The target is a DUF3168 domain-containing protein from Streptosporangiaceae.

Target sequence: MSALWPVQQAIHAKVHPAAQAATSGPLAEVSGLWDEPPEGSTVPYLTFGEITETPMDDHTSRGYEVIVIINAWSDYTGNRQASLIIAEVVALLHRQPLDIDGWDLISIAHKADGVRKTSGNQSPNRRQAQARFRVWVTQPRQN

Starting binder, the first parent: SLSPLRVDELDAEDLRQVIRRAERRMEEEGDPGSRKYRRLAGKVRFVKRRLRAVEQKIREQRAAEQ

Predicted structure:
Amino acid sequence: MSALWPVQQAIHAKVHPAAQAATSGPLAEVSGLWDEPPEGSTVPYLTFGEITETPMDDHTSRGYEVIVIINAWSDYTGNRQASLIIAEVVALLHRQPLDIDGWDLISIAHKADGVRKTSGNQSPNRRQAQARFRVWVTQPRQN
Amino acid sequence: SLSPLRVDELDAEDLRQVIRRAERRMEEEGDPGSRKYRRLAGKVRFVKRRLRAVEQKIREQRAAEQ
Repeated sequence: MSALWPVQQAIHAKVHPAAQAATSGPLAEVSGLWDEPPEGSTVPYLTFGEITETPMDDHTSRGYEVIVIINAWSDYTGNRQASLIIAEVVALLHRQPLDIDGWDLISIAHKADGVRKTSGNQSPNRRQAQARFRVWVTQPRQN
Repeated sequence: SLSPLRVDELDAEDLRQVIRRAERRMEEEGDPGSRKYRRLAGKVRFVKRRLRAVEQKIREQRAAEQ
């Protein structure tokens, strides 16, 4: 049984409502966390990037290491907005509780981050801030 | 940003805390035959194996920095 979807859903359930509810600070203008942003969406918003899993089973337990990428997109002139948004996402997730349906969370940890300019003619100021999270999950094997 | 070694040290401490909490819950459950006790014991065994792997990575990183 894969942990990919349950982990994605759990992170979405924590981050998306926080962005929706924010009235101040870096998340206030963030529309949400999207798998695929709706056509015509304006920045800033968050998207899932690549999500991968690696098995860590033993005789009595099924386990995974799940790597989750989250992107923050911004057209603010400079790195500030995207950087502050991703810092809030890190604060929400890093070593915090996470309810993962059908799995026991061992831990979630922020492993890396960065910001890059991804501008083109249509988006001359576009920034992508990215955070990488490591999630360890386990569940009992059925004998 | 924190060094890779410091990140691994913090991960090891997180795993130790997971173990301590789970072992406390096993003690509170008390019955080694119960489903809850067995599930907690399996989690502890899994997390201890993970902790040993992280501790080995820390030893290797410290050796490489010397």

All structures here are computer models, and every verdict on binding comes from a predicted score for the interface, not from a measurement.

Trial 1 makes the mutation V18A in the binder's first helix. The mutant is a better predicted binder than the parent, so V18A is carried forward. Val18 rests against the target's Ile106, and the smaller Ala18 still does. Around it, the side chain of binder Arg21 gains a hydrogen bond to the backbone of Ile106, and binder Phe46 reaches the target's Ser61. A plausible reading is that a smaller nonpolar residue suits this spot because it keeps the greasy contact while taking up less room.

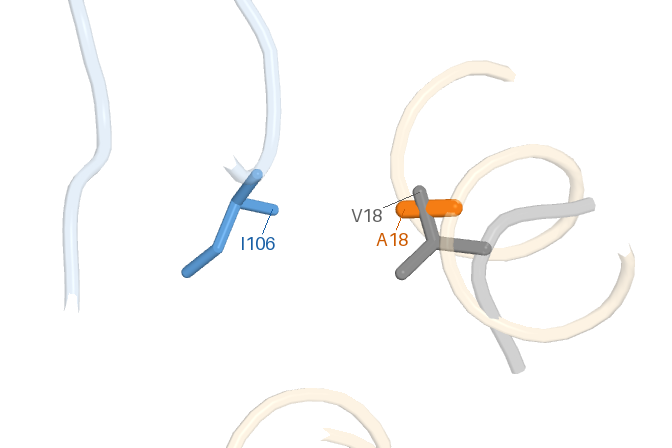
Close-up of V18A beside the target's Ile106, with the old side chain in gray, the new one in orange and the target in blue. Here and below, any dashes link polar atoms that lie close in one sampled model; the description keeps to bonds found in a majority of the models.

Trial 2 makes the mutation K43Q in the second helix. By the model, this design is more likely to bind than the parent, and K43Q is kept. Lys43 uses its side chain to hydrogen-bond to the backbone of the target's Leu105, and it also lies against Ile106 and Thr138. Gln43 has only light contact with Asp104, Leu105, Ile106 and Thr138. The contacts get thinner while the prediction improves, so they do not explain the gain.

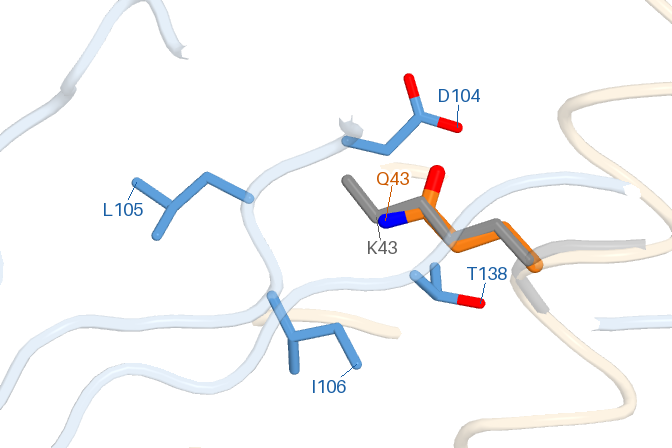
Close-up of K43Q near the target's Asp104, Leu105, Ile106 and Thr138.

Trial 3 makes the mutation L10E in the first helix. The result is level with the parent, which stays as it was, with Leu10. That leucine only grazes the target's Arg95. Glu10 forms a salt bridge with Arg95, and its backbone hydrogen-bonds to the same residue. Binder Asp11 also gains a salt bridge with Arg95, and binder Asp14 a hydrogen bond to Ser107, but Ala18 loses its contact with Ile106. Acid facing arginine is sensible chemistry; perhaps the lost nonpolar contact offsets it.

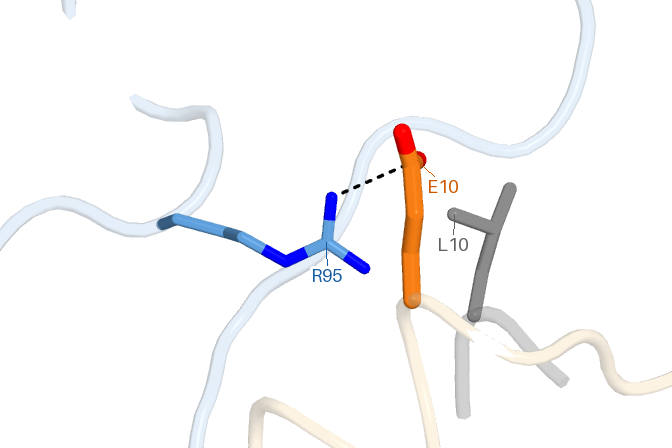
Close-up of L10E beside the target's Arg95.

Trial 4 makes the mutation K48R in the second helix. It is a poorer predicted binder than the parent, and the mutation is dropped. Neither Lys48 nor Arg48 has a lasting contact with the target, and both carry a positive charge. Nothing at the interface accounts for the decline.

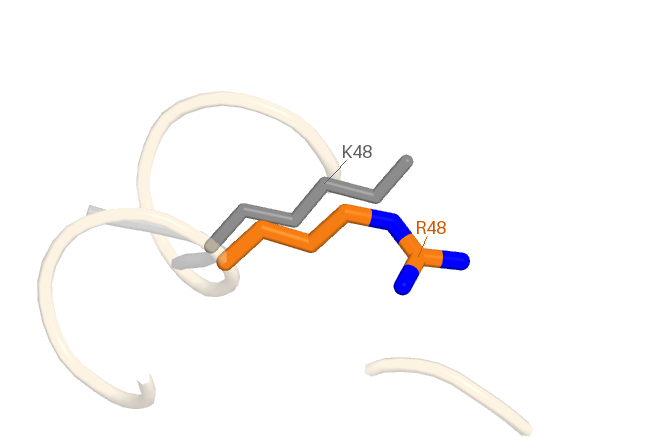
Close-up of K48R, with no target residue near enough to be drawn.

Trial 5 makes the mutation D11N in the first helix. The mutant is much less likely to bind, by the model, and the parent keeps Asp11. That aspartate forms salt bridges with the target's Lys111 and Arg134 and touches Trp136. Asn11 keeps the Trp136 contact but has only a hydrogen bond to Arg134. Elsewhere, Asp14 gains contact with Ser107, while Phe46 loses Met56 and Ile106. The likeliest reason is the missing negative charge: asparagine is similar in size but neutral, and it faces two basic residues.

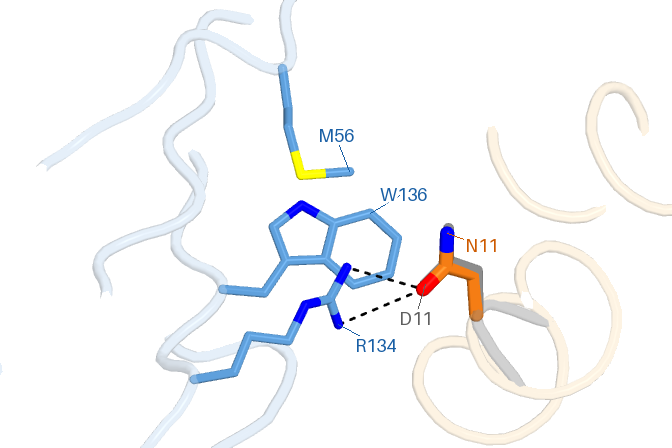
Close-up of D11N, the old binder laid onto the new pose, with the target's Met56, Arg134 and Trp136.

Trial 6 makes the mutation L15V in the first helix. The prediction falls a long way below the parent's, so Leu15 remains. Leu15 lies against the target's Trp136. With Val15, the model no longer settles on a pose it trusts, so there are no new contacts to compare. Both side chains are nonpolar and valine is only a little smaller, so the size of the drop goes unexplained.

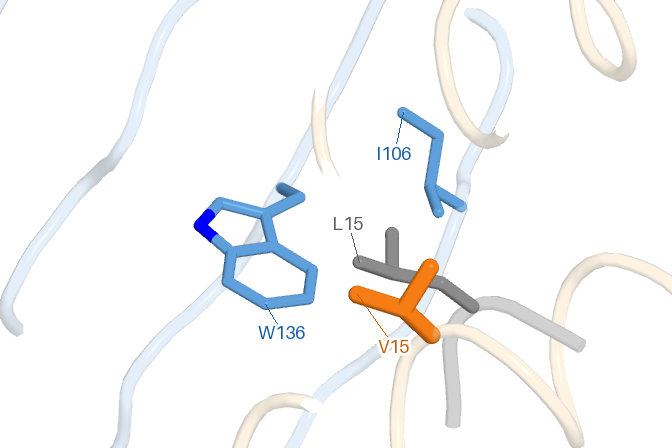
Close-up of L15V near the target's Ile106 and Trp136.

Trial 7 makes the mutation F46D in the second helix. This is a far poorer predicted binder than the parent, which retains Phe46. The phenylalanine touches a broad patch of the target: Met56, Asp58, Ser61, Ile106 and Thr138. With Asp46, the model again gives no pose worth reading. A small, charged side chain probably cannot replace a large aromatic one against residues such as Met56 and Ile106, and it also brings a negative charge close to Asp58.

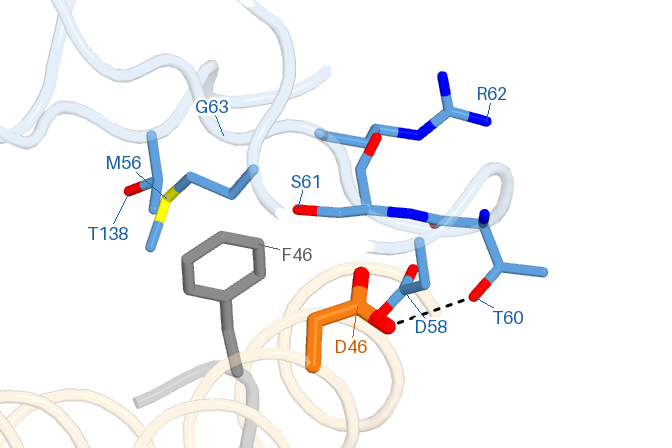
Close-up of F46D among the target's Met56, Asp58, Thr60, Ser61, Arg62, Gly63 and Thr138.

Trial 8 combines L10E, D14E and L15A, all in the first helix. Together they leave the prediction about where it was, and none is carried forward. Glu10 forms a salt bridge with the target's Arg95. Glu14 keeps the salt bridges that Asp14 makes with Arg95 and Arg134, and adds a hydrogen bond to Ser107. Ala15 has only slight contact with Trp136, where Leu15 sits firmly. The binder also shifts: Leu2 and Leu5 gain contacts, while Asp11 loses Trp136 and both Ala18 and Arg21 lose Ile106. Gains and losses may simply balance.

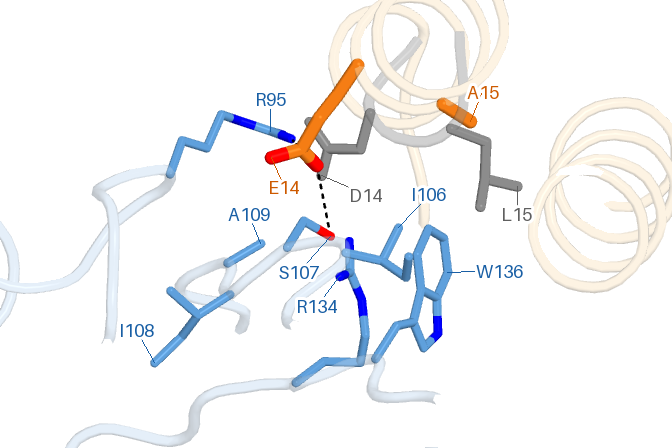
Close-up of D14E and L15A, with the target's Arg95, Ile106, Ser107, Ile108, Ala109, Arg134 and Trp136.

Trial 9 combines L10E and D14E in the first helix with Q56R in the second. The trio is a better predicted binder than the parent, and all three mutations are carried forward. Glu10 and Glu14 both form salt bridges with the target's Arg95, and Glu14 hydrogen-bonds to Ser107. Residue 56 has no lasting contact before or after. As the binder shifts, Asp8 gains a salt bridge with Arg95, and the backbone of Arg6 hydrogen-bonds to Lys111. More acid around Arg95 is a reasonable explanation, but the trial cannot divide the credit among the three.

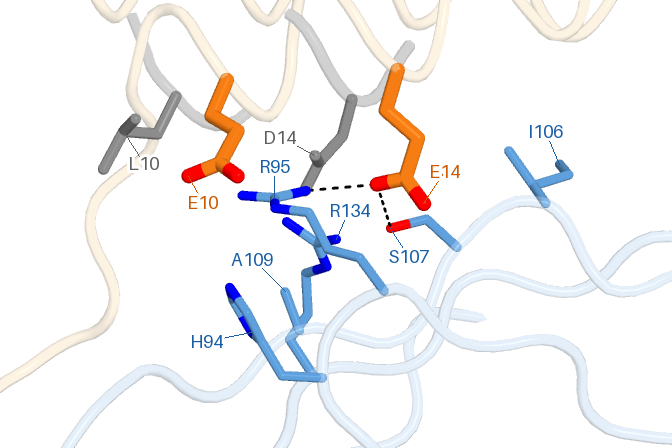
Close-up of D14E and L10E near the target's His94, Arg95, Ile106, Ser107, Ala109 and Arg134.

Trial 10 makes the mutation E14T in the first helix. The design becomes far less likely to bind, by the model, and Glu14 stays in the parent. Glu14 has a salt bridge with the target's Arg95 and a hydrogen bond to Ser107. Thr14 keeps only a hydrogen bond to Arg95. Threonine is shorter and uncharged, which probably makes it a weak partner for an arginine.

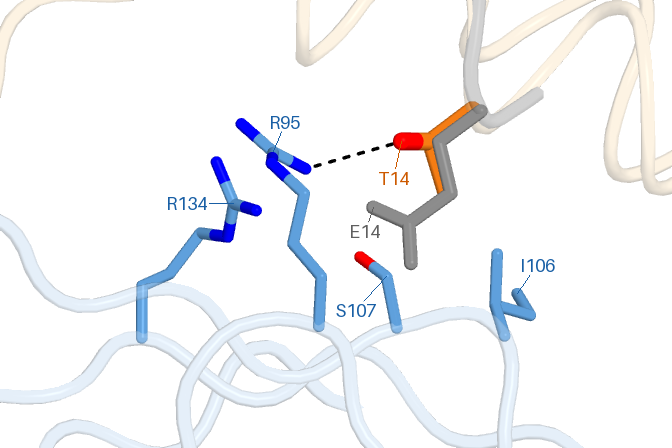
Close-up of E14T by the target's Arg95, Ile106, Ser107 and Arg134.

Trial 11 combines L2G in the leading loop, E10F in the first helix, and R39N and V47T in the second. The outcome is a much poorer predicted binder, and the parent is unchanged. Phe10 swaps the salt bridge with the target's Arg95 for contact with Ala109 and Lys111. Asn39 loses both the salt bridge with Asp104 and the contact with Pro140 that Arg39 has. Thr47 only brushes Ile106, where Val47 sits closely, and residue 2 has no lasting contact either way. The lost charge pairs and nonpolar contact may all contribute, but no single mutation can be blamed.

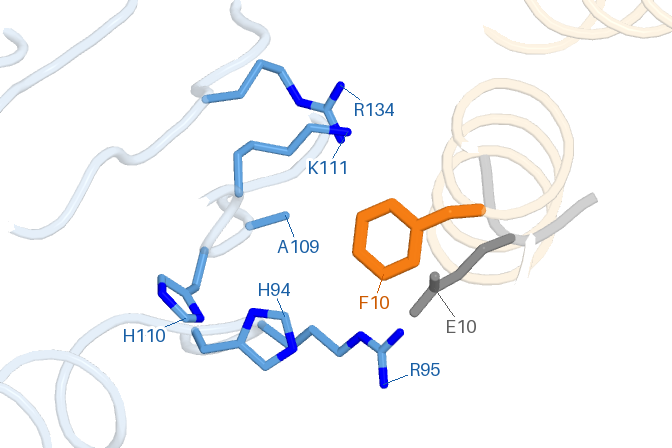
Close-up of E10F, the old binder laid onto the new pose, with the target's His94, Arg95, Ala109, His110, Lys111 and Arg134.

Trial 12 combines E14D in the first helix with R39N in the second. The prediction hardly moves, and the parent keeps Glu14 and Arg39. Asp14 holds on to the salt bridge with the target's Arg95 and the hydrogen bond to Ser107, and adds a salt bridge with Arg134. Asn39 still touches Pro140 but gives up the salt bridge with Asp104. One inference is that either acid serves at position 14, since both carry the negative charge.

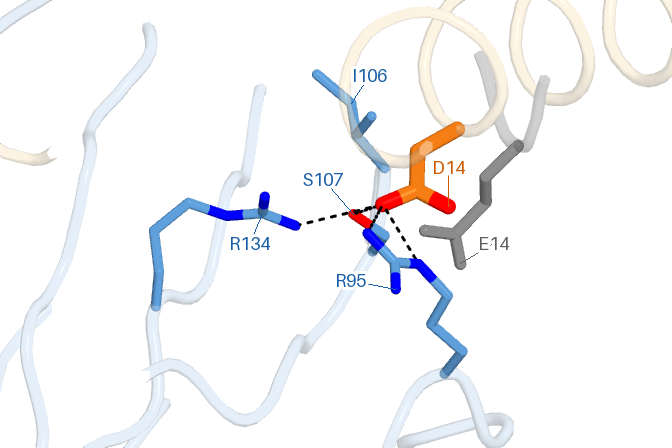
Close-up of E14D by the target's Arg95, Ile106, Ser107 and Arg134.

Trial 13 combines A41R and R50L, both in the second helix. The pair is a better predicted binder than the parent, and both mutations are carried forward. Arg50 lies against the target's Met56 and Trp136; Leu50 lies against Ile106 and Trp136. Residue 41 has no lasting contact before or after. A nonpolar leucine is a natural match for isoleucine and tryptophan, though the two mutations were not tested apart.

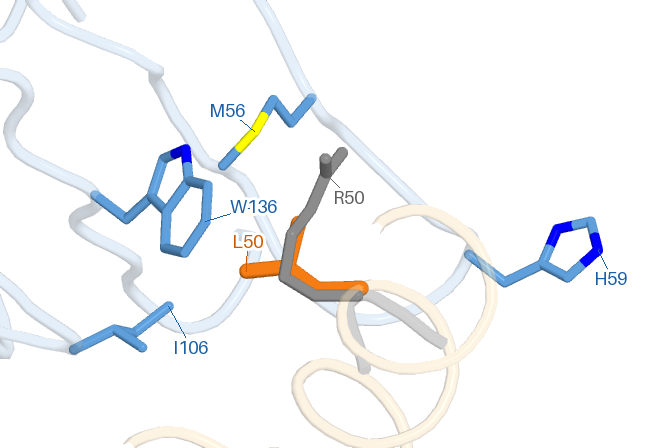
Close-up of R50L near the target's Met56, His59, Ile106 and Trp136.

Trial 14 makes the mutation A22L in the first helix. Alone, it gives a poorer predicted binder, and Ala22 stays. Neither side chain has a lasting contact with the target. Elsewhere, the backbones of Gly42 and Gln43 gain hydrogen bonds to Thr60 and Ser61, while Arg39 loses its salt bridge with Asp104 and Leu50 its contact with Ile106. Those losses may matter, but the contacts do not settle it.

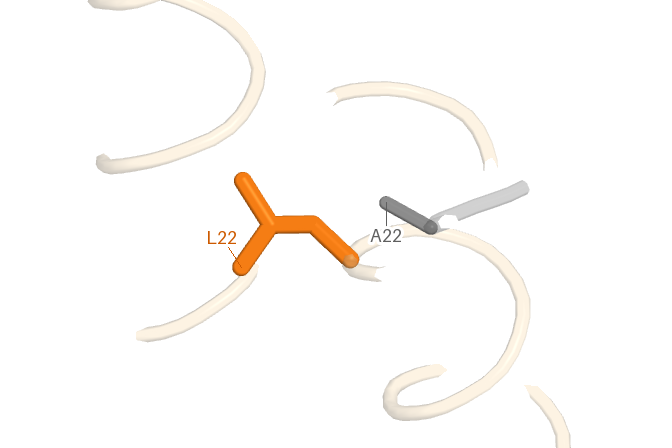
Close-up of A22L, with no target residue near enough to be drawn.

Trial 15 makes the mutation K36E in the second helix. The model sees no real difference from the parent, which keeps Lys36. Neither residue has a lasting contact with the target, though the side chain of Arg49 gains a hydrogen bond to the backbone of Met56. Reversing a charge probably matters little where it has no close partner.

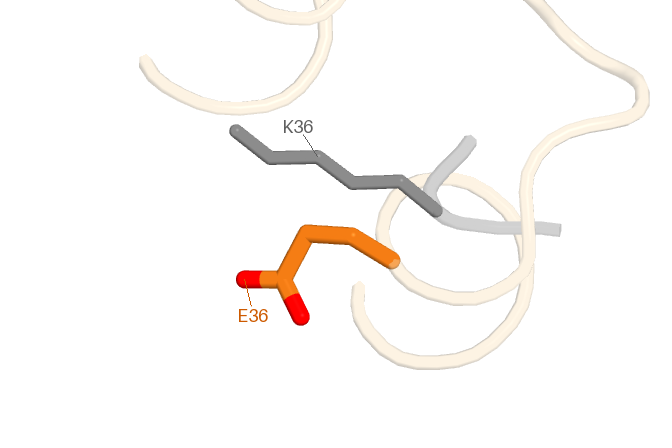
Close-up of K36E, with no target residue near enough to be drawn.

Trial 16 makes the mutation R39Q in the second helix. It is as likely to bind as the parent, by the model, and Arg39 is retained. Gln39 keeps the contact with the target's Pro140 but, being neutral, loses the salt bridge with Asp104. That salt bridge therefore seems to add little to the prediction.

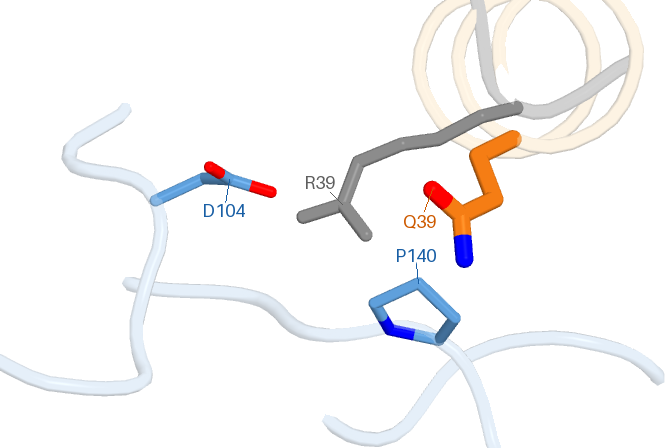
Close-up of R39Q beside the target's Asp104 and Pro140.

Trial 17 combines L15A and A22L in the first helix with K36E and R39Q in the second. Together they make a better predicted binder, and all four are carried forward. Ala15 and Leu22 have only light contacts, with Ile106 and with Asp104 and Thr138 respectively. Gln39 keeps Pro140, and residue 36 remains without a partner. Ala18 regains Ile106, and Arg25 forms a salt bridge with Asp104, which may make up for the one Arg39 gives up. Phe46 loses Ser61 and Ile106. The credit belongs to the group.

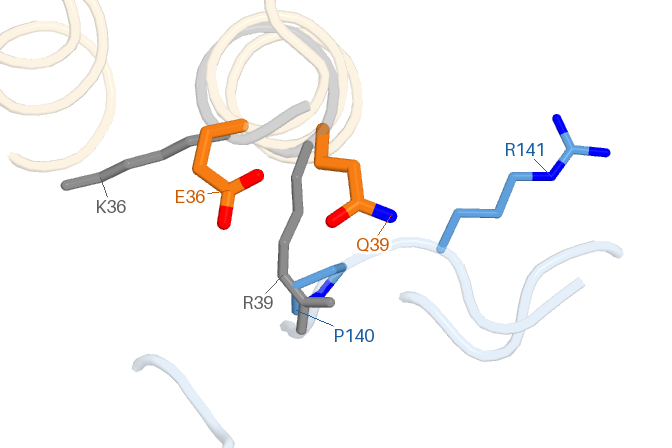
Close-up of R39Q and K36E, the old binder laid onto the new pose, with the target's Pro140 and Arg141.

Trial 18 combines A15Q in the first helix with Q43G in the second. The result is a far poorer predicted binder, and neither mutation is kept. Gln15 gains contact with the target's Trp136. Gln43 touches Arg62, Gln139 and Pro140 and hydrogen-bonds to Asp104 and Thr138; Gly43 only skims Ser61. Glu14 also loses its salt bridge with Arg95 and its hydrogen bond to Ser107. Glycine has no side chain to replace glutamine's contacts, a likely part of the drop, but A15Q may share the blame.

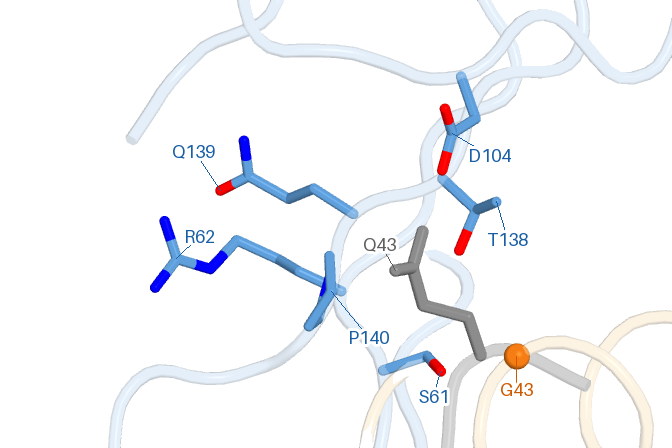
Close-up of Q43G near the target's Ser61, Arg62, Asp104, Thr138, Gln139 and Pro140.

The best design overall is the one from trial 17, a far better predicted binder than the starting design: SLSPLRVDEEDAEEARQAIRRLERRMEEEGDPGSREYRQLRGQVRFVKRLLRAVERKIREQRAAEQ

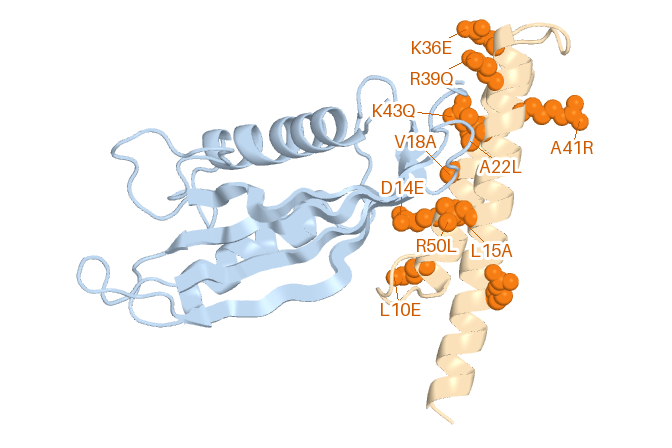
The whole final complex, with the target in pale blue, the binder in pale orange and the side chains that differ from the start as orange spheres.

What the predictions favor on this target is acid at one end of the interface and nonpolar side chains at its center. The target's Arg95, Lys111 and Arg134 form a basic patch, which the binder meets with Asp8, Glu10, Asp11 and Glu14. Position 11 needs its negative charge, since the neutral asparagine does badly on its own. Position 14 also wants an acid: threonine fails alone, while aspartate and glutamate both hold up. Glutamate at position 10 is neutral alone and part of a group that helps.

The nonpolar center is built around the target's Met56, Ile106 and Trp136. Phe46 should stay large and aromatic, or at least not become aspartate. Position 18 favors a small alanine over valine. Leucine at position 50 looks suitable, though it arrived together with A41R. Val47 sits on Ile106 and is probably best left nonpolar, but threonine was tried there only among other mutations.

At position 43, glutamine is favored over lysine, and glycine is a risk. Position 39 is tolerant: glutamine does as well as arginine, so a salt bridge to Asp104 from there is not essential.

Some positions resist a simple rule. At position 15, valine fails alone while alanine is accepted within groups, so size is not the whole story. Leucine at position 22 hurts alone yet belongs to a group that helps. Arginine at position 48 lowers the prediction without touching the target, a reminder that residues away from the interface are not automatically free to change.

The main things to avoid are removing acid that faces the basic patch, placing charge in the nonpolar center, and assuming that a mutation will behave the same alone as in company.